The target is an acetyltransferase from Actinomycetes, possibly a single domain of it: MATHTPESASFVARVQTVMKLCAELNAAPFTDLAHRTEKLNEIFGRTVPDSLSILPPFYSDYGLHTSFGDRVFINQGCFLLDFGGITIGDRVLIGPRVTLSTSGHPVEPDERFDYITHAPIVIEDNVWIGAGATIAPGVTIGHDSVVGAGTVVAKDVPPLSVVTGTNMVERRTLNAPSSTS

The starting minibinder is: HRFRRAPGLSDEQWEEVYEAMYDEFEDMARDLARQNGVEITEEEIDELFDAMMDEESAAANMLAEFAELFRRKQ

Computed backbone of the complex, before any changes:
């Protein structure tokens, strides 16, 4: 999405609305299930499945691009940054402090402030994402897979897989900024 | 064990994964109980965990299950 446009201004306004809704959700007693369901419906812009369990605190930036299957459980402190789209299948378990981020900035220094990048995340059925994991834009996690705690997932995970670990590894050296006028 | 294990894991690998999942759940359950001023037993935690992990379980919403349990304790 190009920055400083009417489209980006509309996105920012929605983000501010969702931040307010999340704050209201997070302040309510978790045992007030009707109020919590009403707030979740406002955040996601649709009636959420009756089986959805999201423990506070919960955070999102857009809300309208997330869909849930049946029996999804999301533990405390998760961030669903869903402008690029998040699809969550059936029986997905998301551990505490997990981040699903569908947005980024251009990797080239000259472009960094010109637009926002987006790519969808897909979490297939019966996936467990361990505590503190981070899922990068554009990743599909195949069914019946496990993401170990603290893992940074930057590429697709095949079905029936266990992935763990993260190391900072230089994958390429970026070009110096091409111009300063 | 009652829970379907991921194919391709050794028994030891699966046990480690299962224990990690349980530990996450137990920590959450005990935090929720403290926030609500109630005591929760290991047996209650085990039953809720098994219901969450059992593909055939009738329990539909785990947050609702916790809320009902805590209501009965008050």
């Amino acid at each position: 999405m190009a920055t400083h446009t009417p489209e980006s201004a509309s996105f920012v306004a929605r983000v501010q609305t969702v931040m307010k809704l999340c704050a209201e959700l997070n302040a309510a007693p978790f045992t007030d299930l009707a109020h919590r369901t009403e707030k979740l419906n406002e955040i996601f812009g649709r009636t959420v499945p009756d089986s959805l369990s999201i423990l506070p605190p919960f955070y999102s930036d857009y809300g309208l691009h997330t869909s849930f299957g049946d029996r999804v459980f999301i533990n405390q402190g998760c961030f669903l940054l869903d402008f690029g789209g998040i699809t969550i299948g059936d029986r997905v378990l998301i551990g505490p402090r997990v981040t699903l981020s569908t947005s980024g900035h251009p990797v080239e220094p000259d472009e960094r402030f010109d637009y926002i990048t987006h790519a969808p995340i897909v979490i297939e059925d019966n996936v467990w994402i361990g505590a503190g994991a981070t899922i990068a834009p554009g990743v599909t996690i195949g069914h019946d897979s496990v993401v170990g705690a603290g893992t940074v997932v930057a590429k697709d995970v095949p079905p029936l897989s266990v992935v763990t670990g993260t190391n900072m590894v230089e994958r390429r050296t970026l070009n110096a900024p091409s111009s300063t006028s | 064990h009652r829970f379907r294990r991921a194919p391709g894991l050794s028994d030891e690998q699966w046990e480690e994964v299962y224990e990690a999942m349980y530990d996450e759940f137990e920590d959450m359950a005990r935090d929720l109980a403290r926030q609500n001023g109630v005591e929760i037993t290991e047996e209650e935690i085990d039953e809720l965990f098994d219901a969450m992990m059992d593909e055939e379980s009738a329990a539909a919403n785990m947050l609702a299950e916790f809320a009902e349990l805590f209501r009965r304790k008050q």

All structures and outcomes here are computed predictions, and real binding may differ.

What does Arg4Lys/Asp54Leu do to the binder, whose loop residues Arg4 and Asp54 form a salt bridge to target Asp144 and a backbone hydrogen bond to target Arg71, respectively? The mutant is predicted to bind more weakly, so the starting design remains the current lead. Its position on the target is too uncertain to explain why.

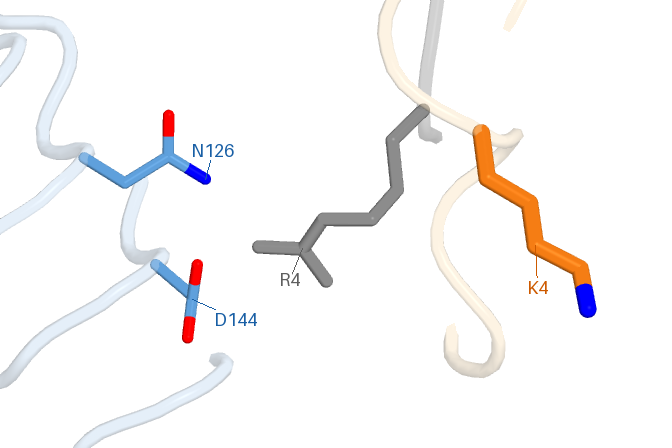
Arg4Lys is overlaid on the starting pose, with the old side chain gray, the new one orange, and target Asn126 and Asp144 blue. Here and below, any dashes link polar atoms that lie close in one sampled model; only those that persist from model to model count as bonds in the text.

How does Ala6Ile/Gln13Glu fare, when loop residue Ala6 only grazes target Asp144 and Gln13 in helix 1 has no lasting contact? It is a better predicted binder and becomes the current lead. Ile6 rests against target Asp144 and Val146, and binder Phe3 gains contacts, while Glu13 stays free. The larger hydrophobic side chain may help, though neither mutation is tested alone.

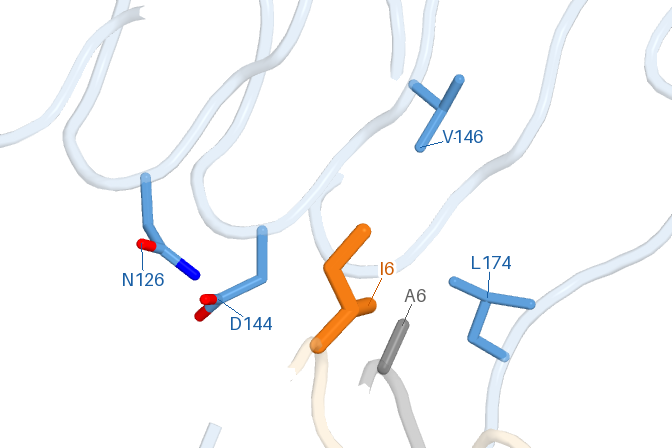
Ala6Ile is shown with target Asn126, Asp144, Val146 and Leu174.

What follows from Asn36Glu in helix 1, where the asparagine touches target Phe30? Predicted binding is about the same, and the current lead stays. Glutamate keeps that contact, suggesting that this position tolerates a charge.

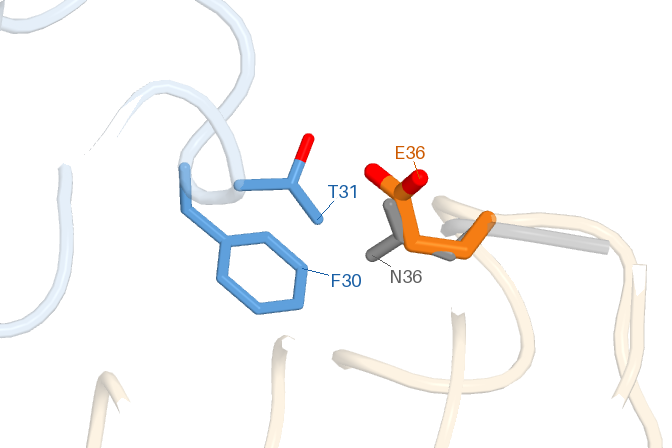
Asn36Glu is shown beside target Phe30 and Thr31.

What about Arg2Lys/Val17Phe, given that loop residue Arg2 touches target Arg71 and Val17 in helix 1 meets target Trp128? This poorer predicted binder is set aside. Phe17 reaches target Trp128 and Val146, but Lys2 has no stable partner, and binder Phe3 and Arg4 lose contacts. Either mutation could be loosening the binder's N-terminal loop.

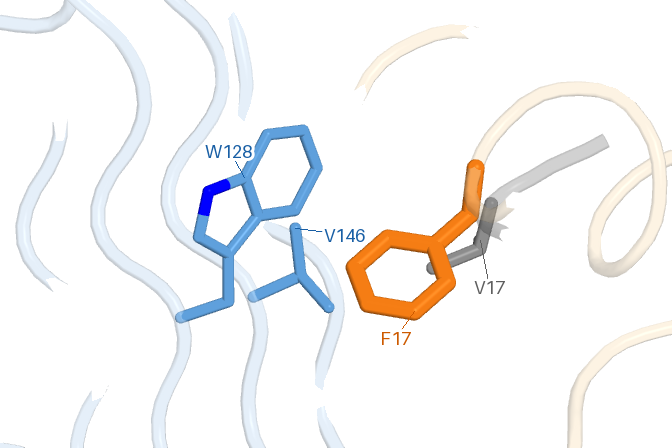
Val17Phe appears with target Trp128 and Val146.

How does Leu63Ala affect helix 3, where the leucine touches target Phe30, Leu33, Arg36 and Leu55 and its backbone hydrogen-bonds to target Ser53? The mutant is predicted to bind more tightly and becomes the current lead. Alanine gives up those side-chain contacts but keeps the bond, and both it and binder Asn61 settle against target Ser53. Less bulk may let this segment sit closer.

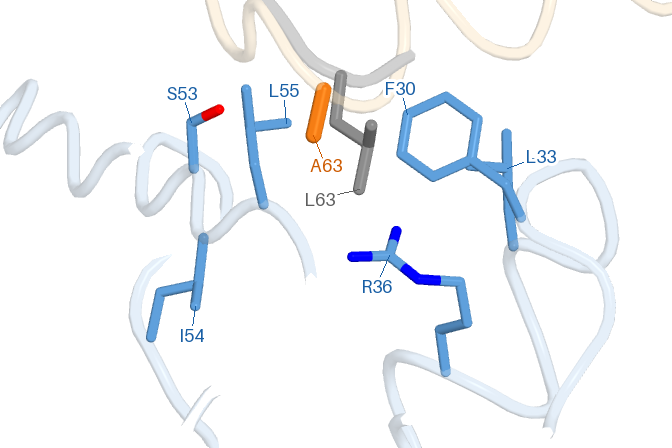
Leu63Ala is shown among target Phe30, Leu33, Arg36, Ser53 and Leu55.

What happens with Glu19Ser/Met28Ala in helix 1, where Glu19 has no regular partner and Met28 touches target Leu55, Phe73, Asn75 and Gln76? The result is a better predicted binder, and both mutations carry forward. Ser19 stays free and Ala28 touches only target Gln76, while binder Glu24 gains contacts with target Asn75 and Ala131, and binder Phe25 with target Phe73. The helix may seat better, though the two mutations' shares are unknown.

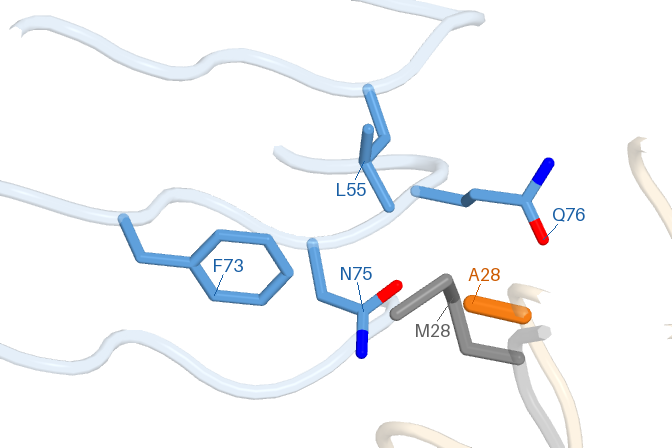
Met28Ala is drawn with target Leu55, Phe73, Asn75 and Gln76.

What does Pro7Ala/Asn36Gln do, when loop residue Pro7 lies against target Asp144 and Leu160 and Asn36 now only brushes target Phe30 and Thr31? Predicted binding hardly changes, and neither mutation is kept. Ala7 loses the proline's contacts and Gln36 remains peripheral, so those contacts seem dispensable.

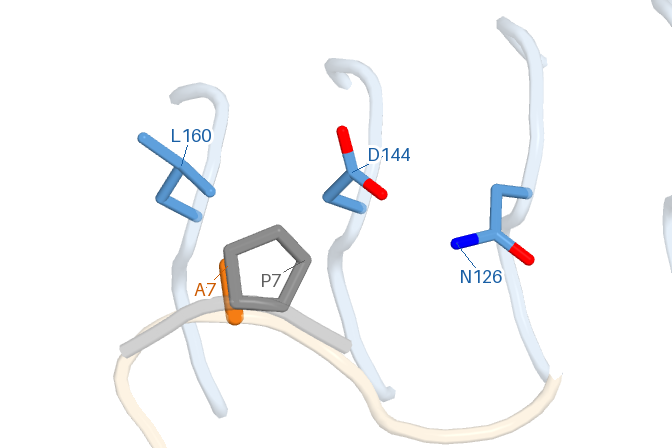
Pro7Ala appears with target Asn126, Asp144 and Leu160.

How does Leu32Asp fare in helix 1, where the leucine nestles against target Phe30, Leu55 and Pro56? It is predicted to bind far more weakly and is dropped. No reliable placement on the target emerges. Burying a carboxylate in this nonpolar patch would probably cost its hydration with little in return.

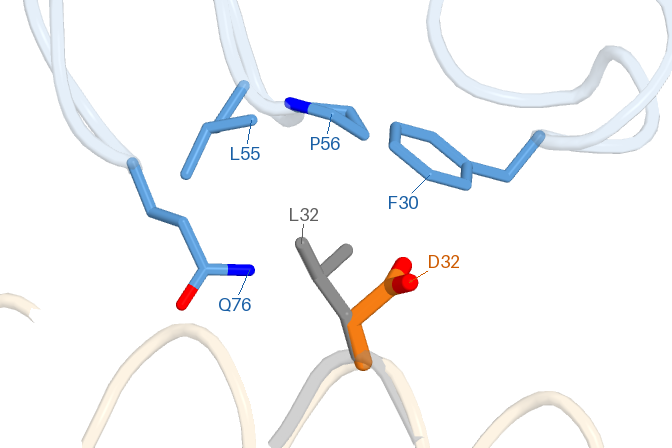
Leu32Asp is overlaid on the earlier pose with target Phe30, Leu55, Pro56 and Gln76.

What comes of Ala60Glu/Ala64Lys, where loop residue Ala60 touches target Ser51 and Arg71 and Ala64 in helix 3 touches target Leu33? The mutant is a comparable predicted binder, so the current lead stands. The contacts persist, and Glu60 adds a salt bridge to target Arg71. Competition from water may limit that bridge's value.

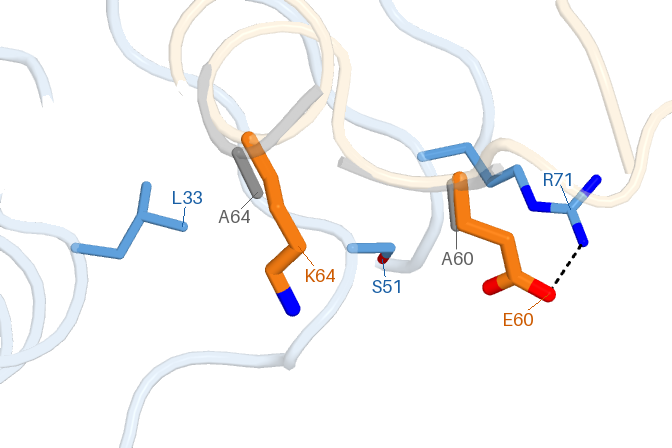
Ala60Glu/Ala64Lys is shown with target Leu33, Ser51 and Arg71.

What about Ser57Asp/Phe70Met, given that loop residue Ser57 hydrogen-bonds through its backbone to target Arg71 and Phe70 in helix 3 meets target Phe30? This is a far poorer predicted binder and is discarded. Asp57 scarcely reaches target Arg71, while Met70 touches target Phe30 and Thr31. Losing the hydrogen bond, the aromatic pairing or both could be responsible.

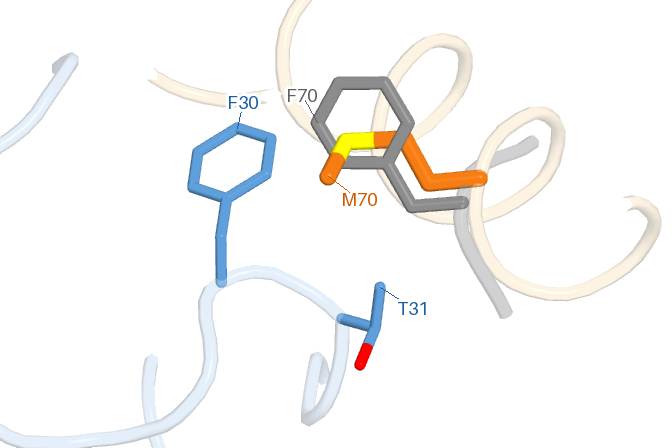
Phe70Met is drawn beside target Phe30 and Thr31.

How does Ser57Asn/Met62Pro behave, with the Ser57 backbone bonded to target Arg71 and Met62, at the start of helix 3, against target Phe73? Predicted to bind more tightly, it becomes the current lead. Both new residues preserve those interactions, while binder Arg4 gains contacts with target Arg91 and binder Phe3 loses several of its own. Proline suits a helix's first turn and may steady it, but the contacts alone do not explain the gain.

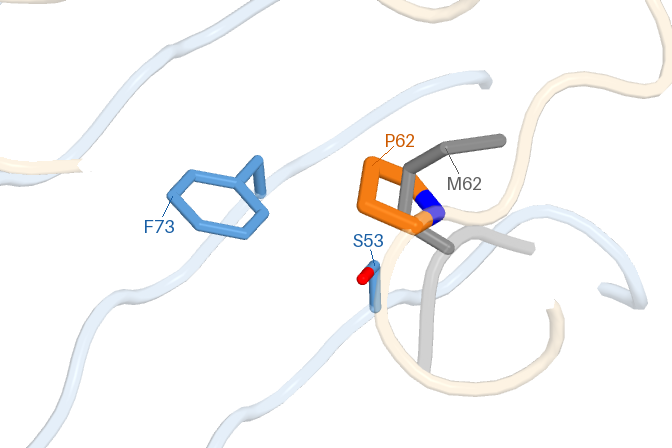
Met62Pro appears with target Ser53 and Phe73.

What does Asp27Ala do in helix 1, where the aspartate has no persistent target contact? Predicted binding stays about level, and the mutation is not kept. Alanine also finds no partner, which probably explains the indifference.

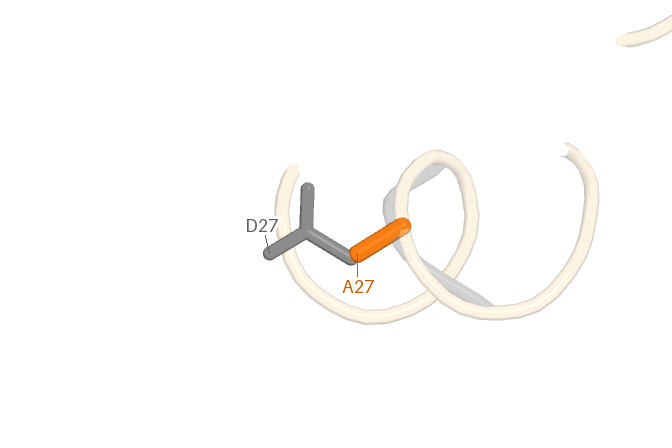
Asp27Ala is shown with no target residue near enough to draw.

What follows from Phe25Ile in helix 1, where the ring rests on target Phe73? The mutant is predicted to bind more weakly, leaving the current lead in place. Isoleucine still touches target Phe73, but binder Arg4 and Arg5 lose contacts with target Leu93 and Asn126, respectively. A flat ring may fit this aromatic neighbour better than a branched chain.

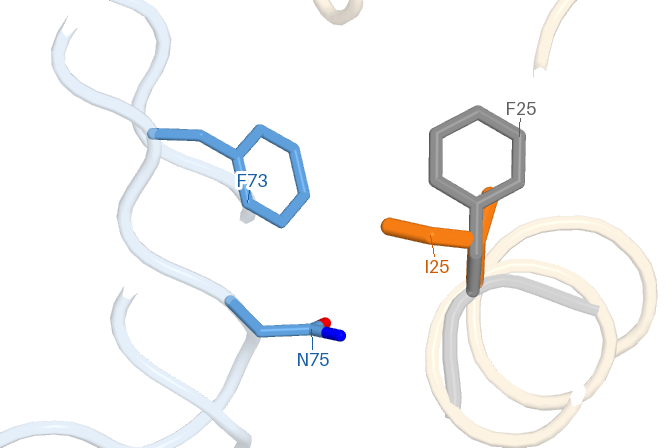
Phe25Ile is drawn with target Phe73 and Asn75.

How does Glu13Leu/Ala58Val fare, when Glu13 in helix 1 is unengaged and loop residue Ala58 skims target Ser51 and Arg71? It is a similar predicted binder and is not carried forward. Leu13 reaches target Arg172 and Val58 remains marginal, suggesting that extra contact at the rim adds little.

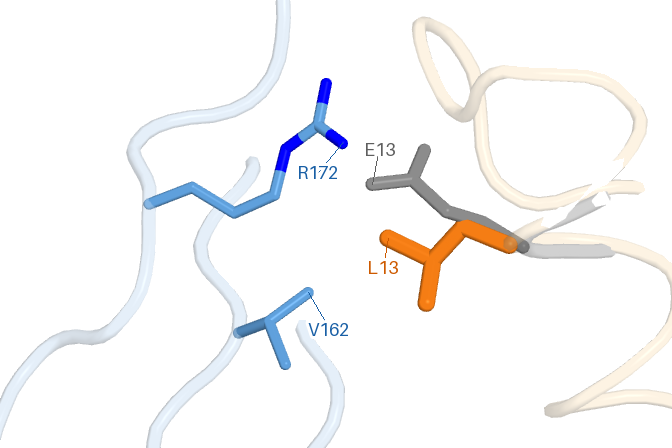
Glu13Leu appears beside target Val162 and Arg172.

What happens with Asn36Met/Met53Phe, where Asn36 brushes target Phe30 and Thr31 and Met53 in helix 2 lies against target Trp128? The mutant is predicted to bind much more weakly and is dropped. Met36 touches target Thr31, while Phe53 trades target Trp128 for target Phe73 and Leu93, and binder Arg4 and Arg5 lose hydrogen bonds. Since position 36 tolerates other changes, Phe53 is the likelier cause, though this is unproven.

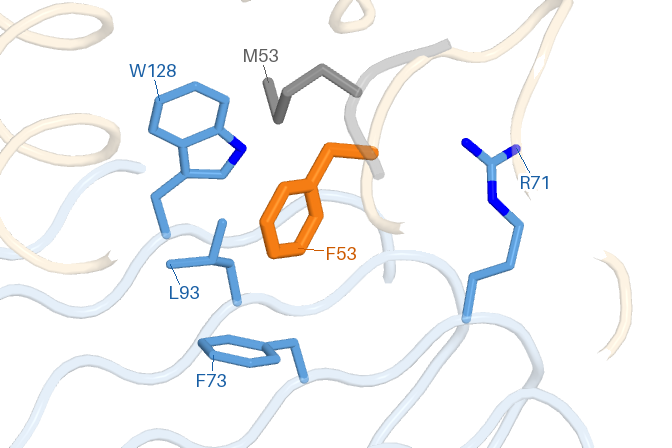
Met53Phe is shown among target Arg71, Phe73, Leu93 and Trp128.

What does Leu32Tyr/Phe66Ile do, when Leu32 touches target Phe30, Leu55 and Pro56 and Phe66 in helix 3 also meets target Phe30? It gives a far poorer predicted binder, and the current lead stays. Tyr32 keeps the leucine's partners, reaches target Gln76 and hydrogen-bonds to the backbone of target Pro56, while Ile66 touches target Phe30 and Leu55. These added contacts do not explain the loss; crowding at 32 or the missing ring at 66 might.

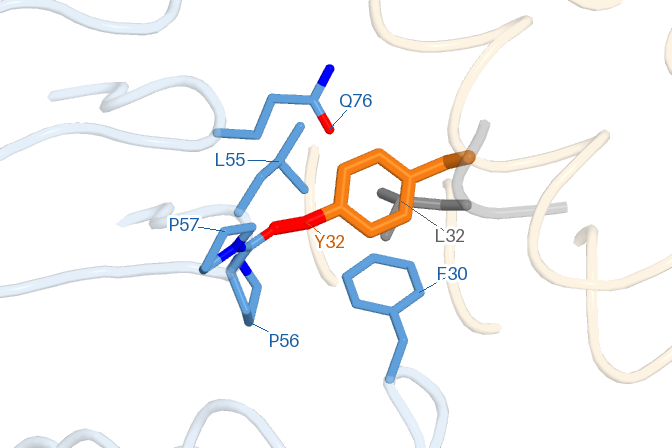
Leu32Tyr is drawn with target Phe30, Leu55, Pro56, Pro57 and Gln76.

How does Ala67Leu affect helix 3, where the alanine sits against target Phe30, Thr31 and Leu33? This mutant is predicted to bind far more weakly and is set aside. Leucine has the same partners, while binder Ala64 loses target Leu33. The larger side chain probably props the helix away from the surface.

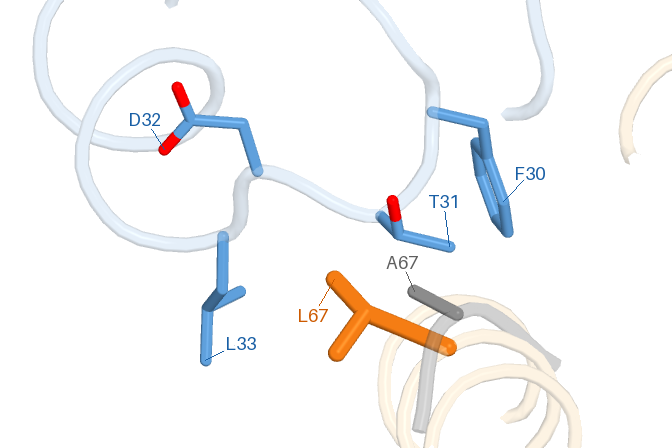
Ala67Leu appears with target Phe30, Thr31, Asp32 and Leu33.

The best design overall, a far better predicted binder than the start with a confidently modelled interface, carries Ala6Ile/Gln13Glu/Glu19Ser/Met28Ala/Ser57Asn/Met62Pro/Leu63Ala: HRFRRIPGLSDEEWEEVYSAMYDEFEDAARDLARQNGVEITEEEIDELFDAMMDEENAAANPAAEFAELFRRKQ

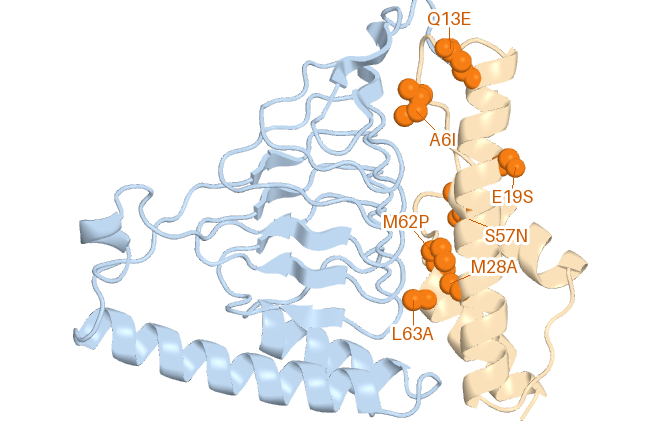
The final complex shows the target in pale blue and the binder in pale orange, with side chains that differ from the start as orange spheres.

The predictions favor a binder that covers three nonpolar areas of this target. Around target Phe30, Leu33 and Leu55, they favor leucine at binder position 32 and a small alanine at 67, probably with aromatic rings at 66 and 70. At target Phe73, they prefer phenylalanine to isoleucine at binder position 25. Around target Trp128 and Val146, the favored design uses nonaromatic hydrophobic residues, Ile6, Val17, Met21 and Met53, although none is tested alone. Its loop before helix 3 supplies backbone hydrogen bonds to target Arg71, along with a bond from Asn61 to target Ser53.

Fit appears to matter more than added contact. The predictions favor alanine at binder position 63 and, as parts of paired mutations, Ala28, Asn57 and Pro62. They argue against a negative charge at 32 and extra bulk at 67, and more tentatively against large rings at 17, 32 or 53. Changes at peripheral binder positions such as 13, 27, 36 and 60 offer little predicted gain.